# Reading a minibinder's interface with a Campylobacter DUF882 protein

The target is a DUF882 domain-containing protein from Campylobacter, and the sequence shown may be one domain of it.

Target sequence: MFKNIYFNNKELSCKCCGVNKIDDNFLALLIDIREHAKIPFIINSAYRCEEHNKAVGGAKNSKHLKGLAVDIAYKDSIELHKIIKSILDFDTLGKSRILIYKSFVHFDYDLATKEPIIKLM

Its site includes a helix bearing Asp32, Glu35 and His36, and a helix end and loop running from Asp89 to Gly94, with hydrophobic Phe90 and Leu93. The binder is a helical, 90-residue minibinder.

Starting design: NYMARLIKAMKKNGNSEESIVEILLRNMRKFLVEKGILSPEEIKKIEDIARKEGAENQIKALEIMLKKLKETGAEKEFVEKKLKRYENAQ

A model of the two together, with the target as the first chain:
Amino acid sequence: MFKNIYFNNKELSCKCCGVNKIDDNFLALLIDIREHAKIPFIINSAYRCEEHNKAVGGAKNSKHLKGLAVDIAYKDSIELHKIIKSILDFDTLGKSRILIYKSFVHFDYDLATKEPIIKLM
Amino acid sequence: NYMARLIKAMKKNGNSEESIVEILLRNMRKFLVEKGILSPEEIKKIEDIARKEGAENQIKALEIMLKKLKETGAEKEFVEKKLKRYENAQ
């Protein structure tokens, strides 16, 4: 069994229905990133069901719907730097997308991604 | 063989062959960088190879890193560290 000492089921679950369909490989990657970062990750959002995704204005093809995305809160530029660096240190294949919002980072990872990006939102 | 033990544990965990390659790529890179075994130039070369299309290129990148692990005597440490993520200790 793959150990997960960092993330409980509730924080990874859809906030409206409590369902958690996070992809197992994405979760394994997220755990590797968290362990490497050595700071707590505060999860604002992970898996979203279709109803919740629509309600929060999420994109129709949002990676949150596939369990391939997470929104990680940060309080300052030091935390932001640690989160982004840790994601990039594990993105050997170039499949990460990092969207920087004012108070959180959206991170998704999908083997179908053609070009990795970092975007200021 | 150390690497065979780790691959067996990943397969028992339900990982596909593609997932195993991805997991090994990212974890070997991180380990070799932290140990100071890979230079920045070597890291870039490995990433450039791994990002080419085709599973063959991911395997080539893995083989380069596995060779480094063996040459430096670090394979046992890498495998044992990663096996702890799969041990039945819950």
């Amino acid at each position: 069994m793959f150990k997960n000492i960092y993330f409980n089921n509730k924080e990874l679950s859809c906030k409206c229905c409590g369902v958690n369909k996070i992809d197992d490989n994405f979760l394994a990657l997220l755990i590797d990133i968290r362990e490497h970062a050595k700071i707590p990750f505060i999860i604002n959002s992970a898996y979203r069901c279709e109803e919740h995704n629509k309600a929060v204005g999420g994109a129709k093809n949002s990676k949150h719907l596939k369990g391939l995305a997470v929104d990680i809160a940060y309080k300052d530029s030091i935390e932001l730097h640690k989160i982004i660096k840790s994601i990039l240190d594990f993105d050997t294949l170039g499949k990460s997308r990092i969207l920087i919002y004012k108070s959180f980072v959206h991170f998704d990872y999908d083997l179908a991604t053609k070009e990795p990006i970092i975007k200021l939102m | 063989n150390y690497m065979a033990r780790l691959i067996k544990a990943m397969k028992k965990n339900g990982n596909s062959e593609e997932s195993i390659v991805e997991i090994l790529l990212r974890n070997m890179r991180k380990f070799l960088v932290e140990k100071g075994i890979l230079s920045p130039e070597e890291i870039k070369k490995i990433e450039d190879i791994a990002r080419k299309e085709g599973a063959e290129n991911q395997i080539k990148a893995l083989e380069i890193m596995l060779k480094k692990l063996k040459e430096t005597g670090a394979e046992k440490e890498f495998v044992e560290k990663k096996l702890k993520r799969y041990e039945n200790a819950q």

All structures and binding outcomes here are computed, and none comes from an assay. Each trial makes substitutions in the template, the best binder so far, and is compared with it.

## Trial 1

Q: Binder Glu22, in helix 2, packs against target Leu93 and Tyr109 and hydrogen-bonds to the latter. Would changing glutamate 22 to glutamine give a better binder?

A: Yes, a better binder is predicted, and it becomes the template. Gln22 only grazes Leu93, while binder Ile23, Arg26 and Lys30 gain contacts with target Ala28 or His36, and Arg51 and Arg85 lose some. A neutral amide may suit this acidic, partly hydrophobic site better than a carboxylate.

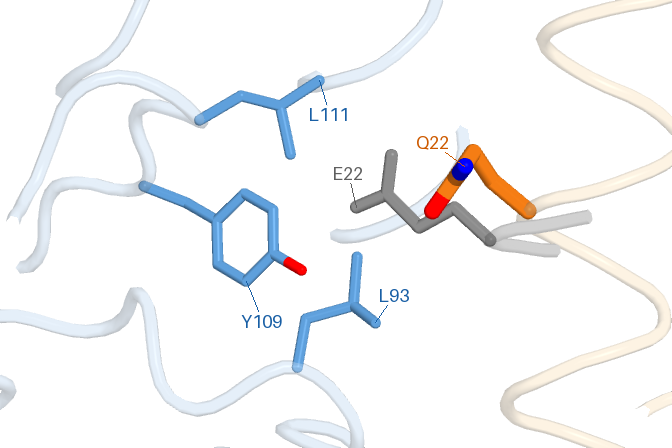
Glutamate 22 to glutamine near target Leu93, Tyr109 and Leu111, with the old side chain gray, the new one orange and target residues blue. Only one of the repeated predictions is pictured each time, with dashes for its possible hydrogen bonds; the discussion ignores those that don't recur across predictions.

## Trial 2

Q: Binder Met3 has no steady contact, Ser19 brushes target Asn25 and Ala28, Arg26 engages target Ala28, Leu29, Asp32 and Phe90, and Lys30 meets His36 and Phe90. Is binding better with methionine 3 to leucine, serine 19 to threonine, arginine 26 to histidine and lysine 30 to proline?

A: No, it is predicted to be about the same, so the template stays. Thr19 hydrogen-bonds to Asn25, His26 keeps only Leu29, Pro30 rests on Phe90, and Leu3 stays uninvolved. Gains and losses may cancel.

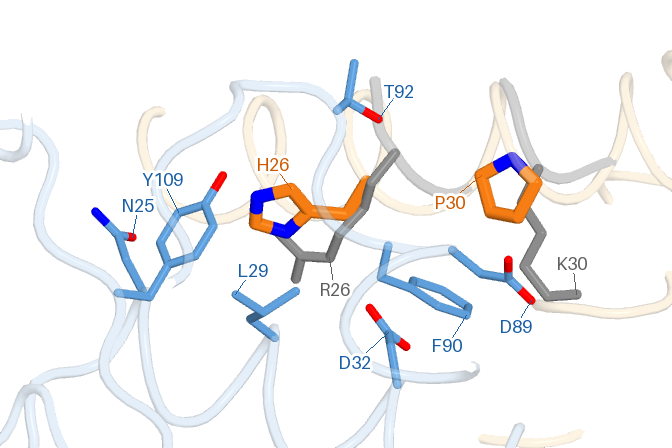
Arginine 26 to histidine and lysine 30 to proline, with target Leu29, Asp32 and Phe90.

## Trial 3

Q: Binder Lys84, in helix 5, has no steady target contact. What would you expect from lysine 84 to aspartate?

A: Expect weaker binding, likely. Asp84 makes no steady contact either, so the contacts leave this result unexplained.

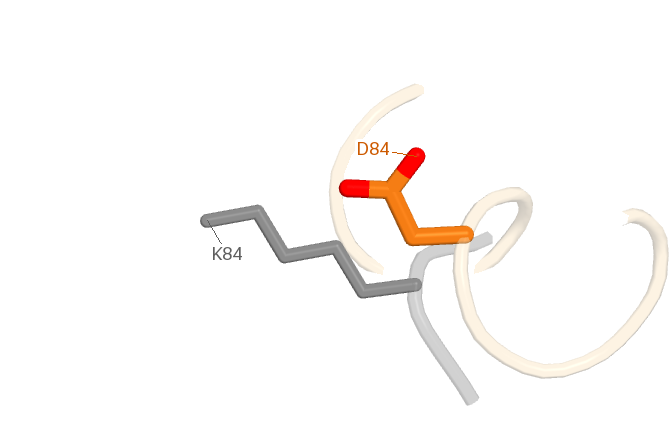
Lysine 84 to aspartate, with no target residue close enough to draw.

## Trial 4

Q: Binder Glu34, in helix 2, lightly touches target His36. Does glutamate 34 to phenylalanine sacrifice binding strength?

A: Yes, predicted strength is sacrificed. The ring finds no steady partner, and binder Lys30 loses its hydrogen bond to His36. This edge of the site may prefer a polar neighbor.

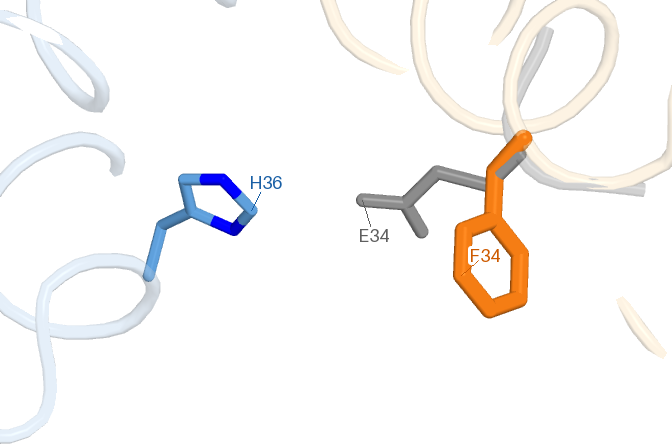
Glutamate 34 to phenylalanine beside target His36.

## Trial 5

Q: Binder Arg51, in helix 3, hydrogen-bonds to the backbone of target Thr92 and packs against Leu93. Would arginine 51 to glutamine give a better binder?

A: No, a far worse one is predicted. Gln51 keeps the same contacts, so they do not explain the drop. Arginine's long reach and broad, charged guanidinium group may matter beside this loop.

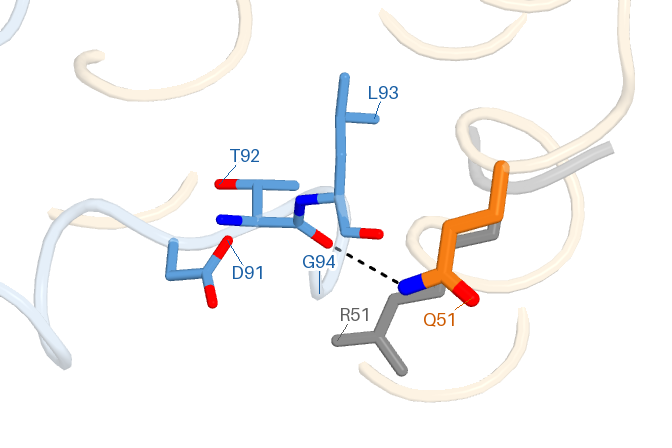
Arginine 51 to glutamine, with target Asp91, Thr92, Leu93 and Gly94.

## Trial 6

Q: Binder Arg29, in helix 2, hydrogen-bonds to the backbone of target Asp89 and lies against Thr92. Is binding better with arginine 29 to serine?

A: No, it is predicted to be worse. Ser29 loses both contacts and the binder's Lys30 bond to target His36 disappears, although binder Glu47 now meets Thr92. Serine is probably too short to reach the backbone.

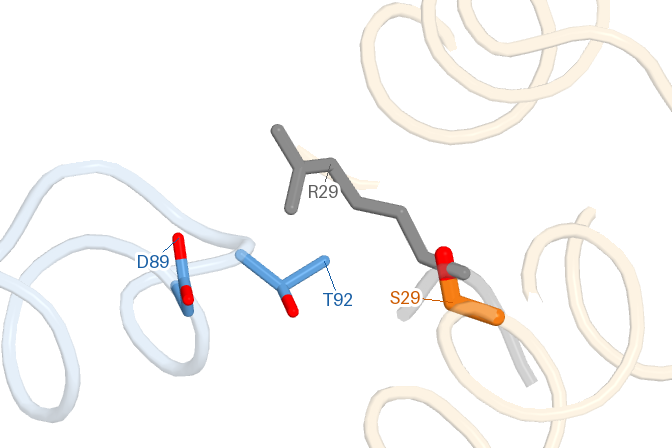
Arginine 29 to serine, with target Asp89 and Thr92.

## Trial 7

Q: Binder Asn27, in helix 2, hydrogen-bonds to target Asp32. What would you expect from asparagine 27 to leucine?

A: Expect much weaker binding, with no reliable placement of the binder. Leucine is similar in size but its side chain cannot donate a hydrogen bond, which probably leaves the Asp32 carboxylate facing a nonpolar group.

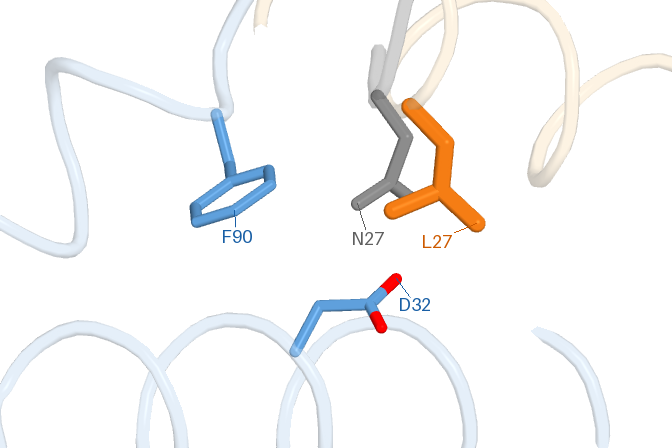
Asparagine 27 to leucine, with target Asp32 and Phe90.

## Trial 8

Q: Binder Ser19, early in helix 2, brushes target Asn25 and Ala28. Does serine 19 to tyrosine sacrifice binding strength?

A: Yes, predicted strength falls. Tyr19 packs against target Asp24 and Asn25, but binder Ile23 and Arg26 lose Ala28, and Lys30 loses its bond to His36. The bulky ring may nudge helix 2 out of place.

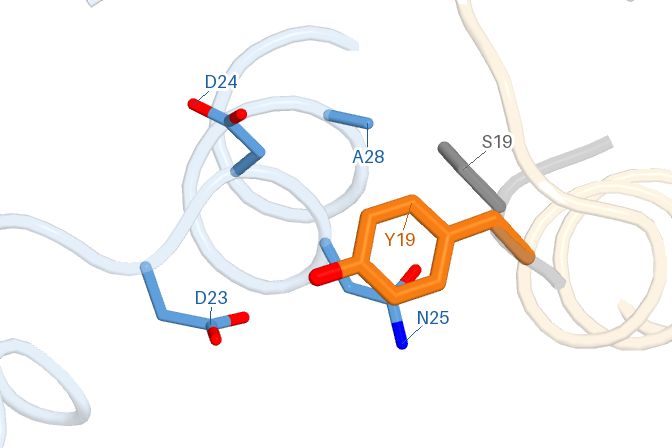
Serine 19 to tyrosine, with target Asp23, Asp24, Asn25 and Ala28.

## Trial 9

Q: Binder Arg26 pairs with target Asp32, Arg29 and Arg51 bond to the backbone at target Asp89 and Thr92, and Glu34 grazes His36. Would arginine 26 to asparagine, arginine 29 to tyrosine, glutamate 34 to lysine and arginine 51 to lysine give a better binder?

A: No, the prediction is far worse, and the binding arrangement becomes uncertain. Replacing these arginines together may disturb too many polar contacts, but no single substitution can be blamed.

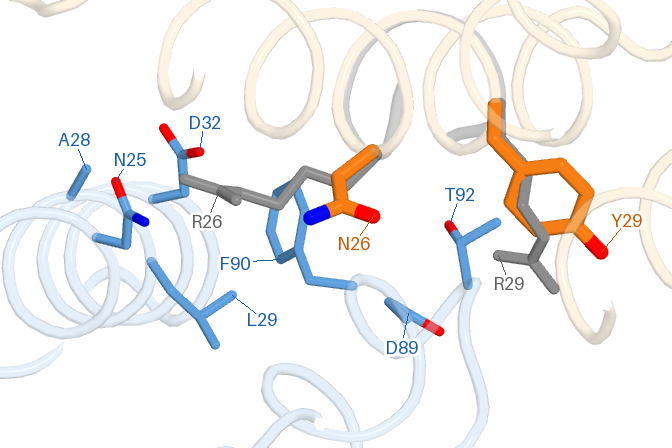
Arginine 26 to asparagine and arginine 29 to tyrosine, laid onto the template's pose near target Asp32, Asp89 and Thr92.

## Trial 10

Q: In helix 1, binder Tyr2 has no steady contact and Asn13 skims target Phe2 and Lys3. Binder Arg26 and Arg51 hold target Asp32 and Thr92, respectively. Is binding better with tyrosine 2 to alanine, asparagine 13 to glutamine, arginine 26 to glutamine and arginine 51 to lysine?

A: No, it is predicted to be far worse, with no dependable model of the complex. Lys51 is shared with trial 9, which makes it a suspect, though position 26 changes in both too.

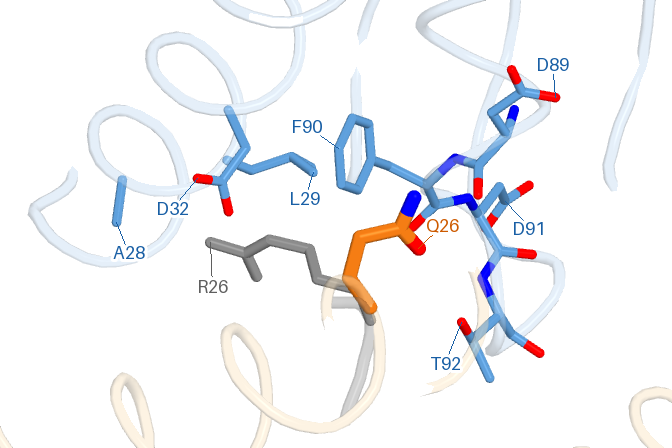
Arginine 26 to glutamine, laid onto the template's pose near target Leu29, Asp32 and Phe90.

## Trial 11

Q: Binder Lys82, in helix 5, forms a salt bridge with target Asp32. What would you expect from lysine 82 to tyrosine?

A: Expect much weaker binding. Tyr82 has no steady contact and the binder shifts: its Asn13 and Asn15 meet target Lys3 and Phe2, while its Leu25 and Arg26 leave Leu93 and Phe90. The salt bridge probably helps fix the binder's orientation.

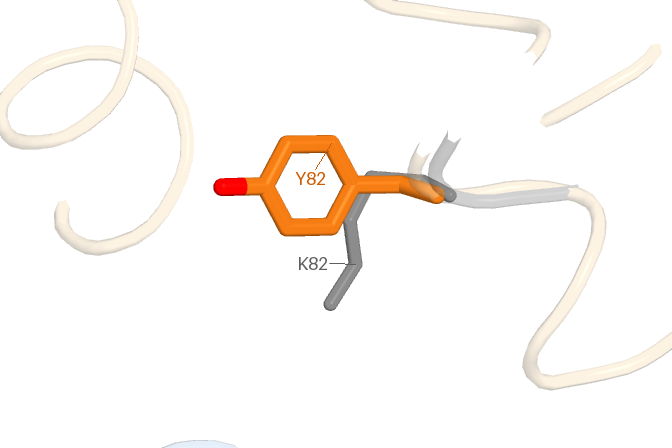
Lysine 82 to tyrosine, with the old binder laid onto the new pose and no target residue near enough to draw.

## Trial 12

Q: Binder Glu34 and Glu47 lightly touch target His36 and Thr92, respectively. Binder Lys82 and Arg85 both pair with target Asp32, and Arg85 also meets Glu35 and Ile31. Do glutamate 34 to proline, glutamate 47 to proline, lysine 82 to phenylalanine and arginine 85 to tyrosine sacrifice binding strength?

A: Yes, predicted strength drops sharply, and the binder cannot be placed with confidence. The aromatic rings cannot form salt bridges and the prolines may distort their helices, so either could contribute.

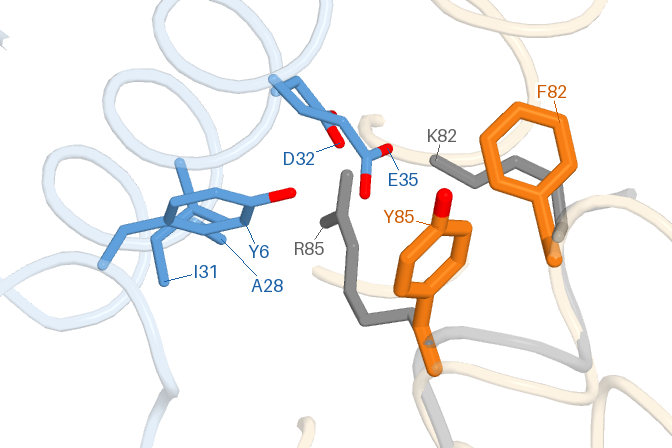
Arginine 85 to tyrosine and lysine 82 to phenylalanine, laid onto the template's pose near target Ile31, Asp32 and Glu35.

## Trial 13

Q: Binder Lys30, in helix 2, hydrogen-bonds to target His36 and packs against it and Phe90. Would lysine 30 to proline alone give a better binder?

A: Yes, a better binder is predicted, and it becomes the template. Pro30 sits against target Asp89 and Phe90. Binder Gln22 now packs against target Leu93 and Leu111, and binder Leu25 trades Leu93 for a backbone hydrogen bond to Thr92, while contacts with Ala28 fade. The compact ring may seat helix 2 more snugly, a benefit perhaps masked by the other substitutions in trial 2.

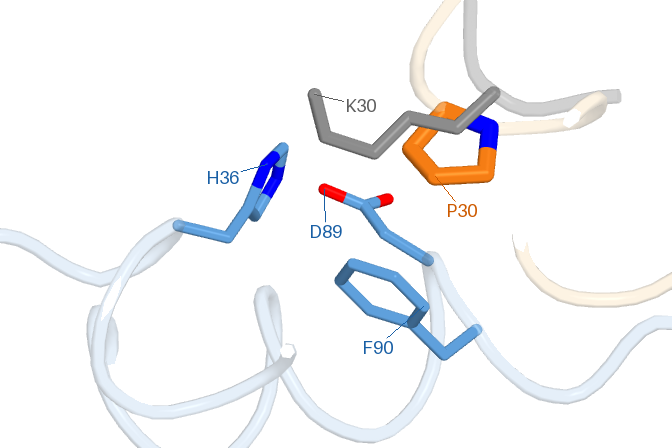
Lysine 30 to proline, with target His36, Asp89 and Phe90.

## Trial 14

Q: Binder Arg29 engages target Asp89 and Thr92, Pro30 rests on Asp89 and Phe90, Glu34 hydrogen-bonds to His36, and Lys82 pairs with Asp32. Is binding better with arginine 29 to glutamine, proline 30 to leucine, glutamate 34 to alanine and lysine 82 to isoleucine?

A: No, it is predicted to be far worse. Of the new residues, only Leu30 holds a steady contact, with Phe90. The binder shifts much as in trial 11, which points toward the loss of Lys82 without isolating it.

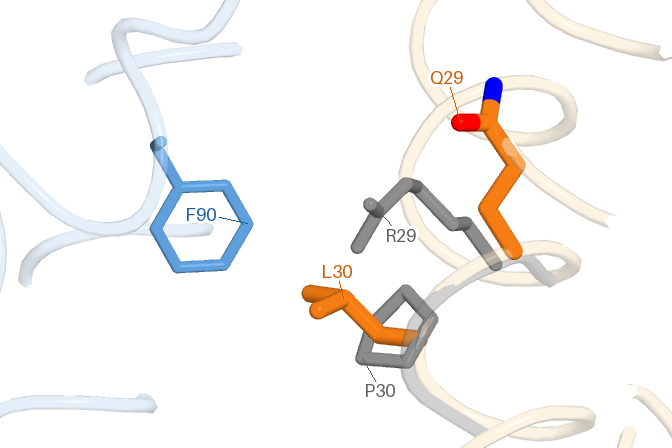
Proline 30 to leucine and arginine 29 to glutamine near target Phe90, with the old binder laid onto the new pose.

## Trial 15

Q: Binder Lys84 still has no steady target contact. What would you expect from lysine 84 to aspartate, now alongside Pro30?

A: Expect roughly unchanged binding, so the template stays. Asp84 grazes target Lys3, and binder Asn13 and Ala89 meet target Met1 and Lys3. Compared with trial 3, this suggests that a peripheral substitution's effect depends on the rest of the binder.

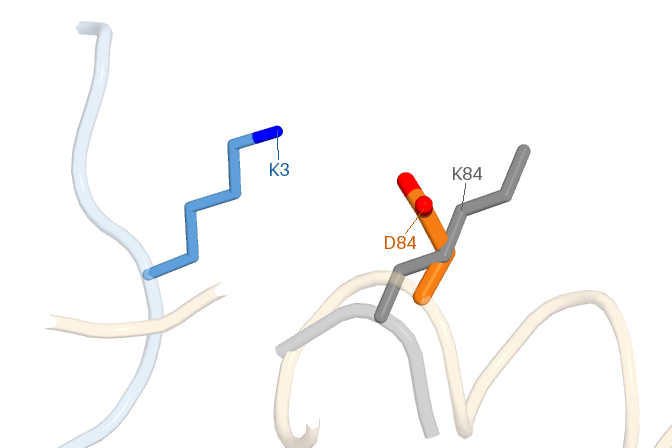
Lysine 84 to aspartate near target Lys3.

## Trial 16

Q: Binder Arg26, Glu47 and Gln58 pack against target Leu29, Thr92 and Leu93, respectively, while binder Arg85 touches Phe2 and Ile31 and pairs with Asp32. Do arginine 26 to tyrosine, glutamate 47 to histidine, glutamine 58 to tryptophan and arginine 85 to tyrosine sacrifice binding strength?

A: Yes, a large loss is predicted, and no trustworthy arrangement emerges. The added rings may crowd the interface, and Tyr85 cannot keep the salt bridge. Their separate effects are unknown.

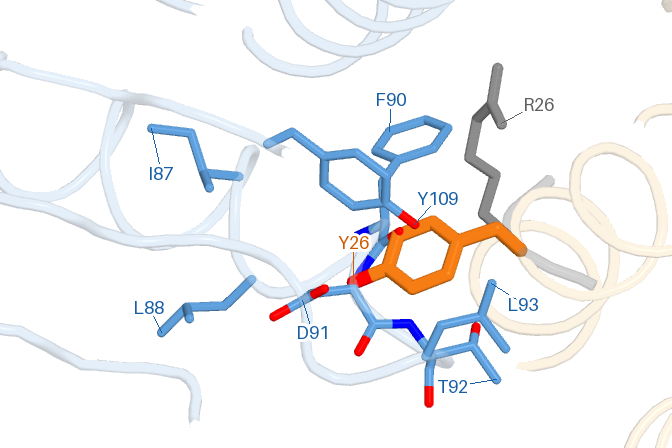
Arginine 26 to tyrosine, laid onto the template's pose near target Phe90, Thr92, Leu93 and Tyr109.

## Trial 17

Q: Along helix 2, binder Ser19 brushes target Asn25, Arg26 packs against target Leu29, Arg29 engages Asp89 and Thr92, and Val33 has no steady contact. Would serine 19 to glutamate, arginine 26 to alanine, arginine 29 to lysine and valine 33 to alanine give a better binder?

A: Yes, a better binder is predicted, and it becomes the template. Glu19 hydrogen-bonds to Asn25, Ala26 packs against Phe90, and Ala33 stays uninvolved. Lys29 gives up the Asp89 salt bridge but bonds to the backbone of target Leu88 and Asp89, where a positive charge plausibly suits the helix end. The credit belongs to the set.

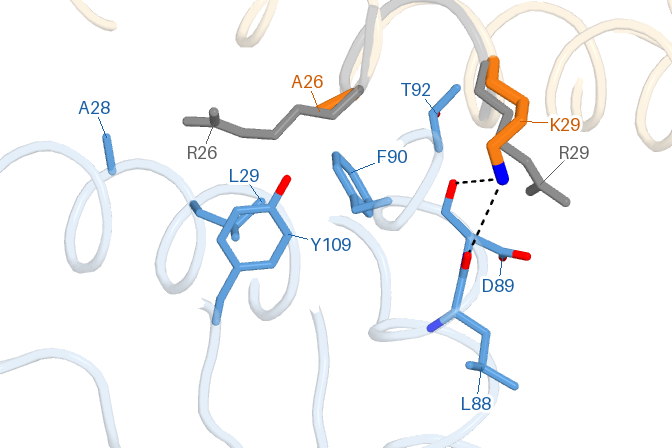
Arginine 29 to lysine and arginine 26 to alanine, with target Leu88, Asp89, Phe90 and Thr92.

## Trial 18

Q: Binder Glu19 hydrogen-bonds to target Asn25, Glu34 grazes His36, Arg51 grips the loop from Asp91 to Gly94, and Glu87 has no steady contact. Is binding better with glutamate 19 to aspartate, glutamate 34 to aspartate, arginine 51 to lysine and glutamate 87 to proline?

A: No, it is predicted to be far worse, and the binder's position is unresolved. The shorter side chains may miss their partners. Lys51 again accompanies a large loss, though it is never tested alone.

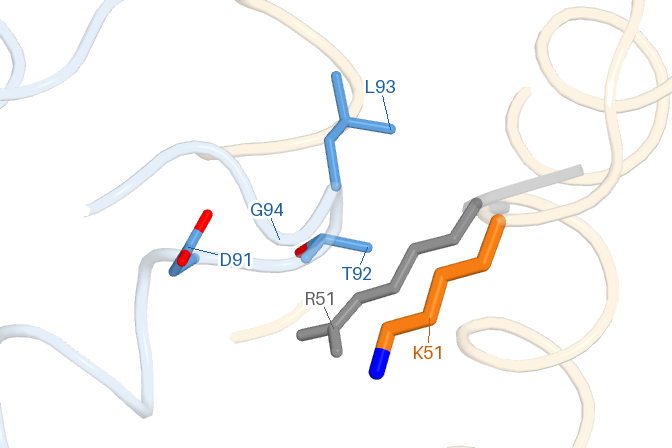
Arginine 51 to lysine, with target Asp91, Thr92, Leu93 and Gly94.

## What the target asks of a binder

The best design comes from trial 17 and carries Glu19, Gln22, Ala26, Lys29, Pro30 and Ala33. It is predicted to bind far better than the start, with a confidently modelled interface.

Final design: NYMARLIKAMKKNGNSEEEIVQILLANMKPFLAEKGILSPEEIKKIEDIARKEGAENQIKALEIMLKKLKETGAEKEFVEKKLKRYENAQ

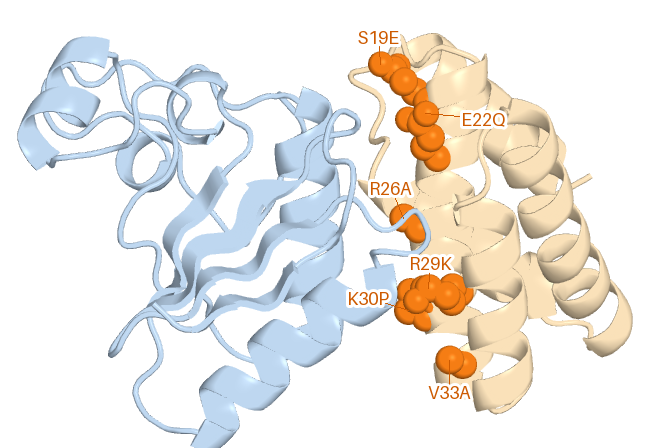
The final complex, with the target pale blue, the binder pale orange and side chains that differ from the start as orange spheres.

The predictions favor polar partners for target Asp32: a hydrogen-bonding amide at binder position 27 and positive charges at 82 and 85, the last also reaching Glu35. Single substitutions support Asn27 and Lys82, whereas Arg85 is only changed in groups. The target backbone from Leu88 to Thr92 suits long, positive donors, with lysine or arginine at binder position 29 and arginine at 51.

Against target Phe90, the models favor compact residues: proline at binder position 30 and, less certainly, alanine at 26. Binder Gln22 and Gln58 cover target Leu93, and a hydrogen-bonding residue at binder position 19 suits target Asn25.

The predictions argue against aromatic rings at binder positions 19, 34 and 82, leucine at 27, serine at 29, and replacing Arg51, even when the modelled contacts appear to survive.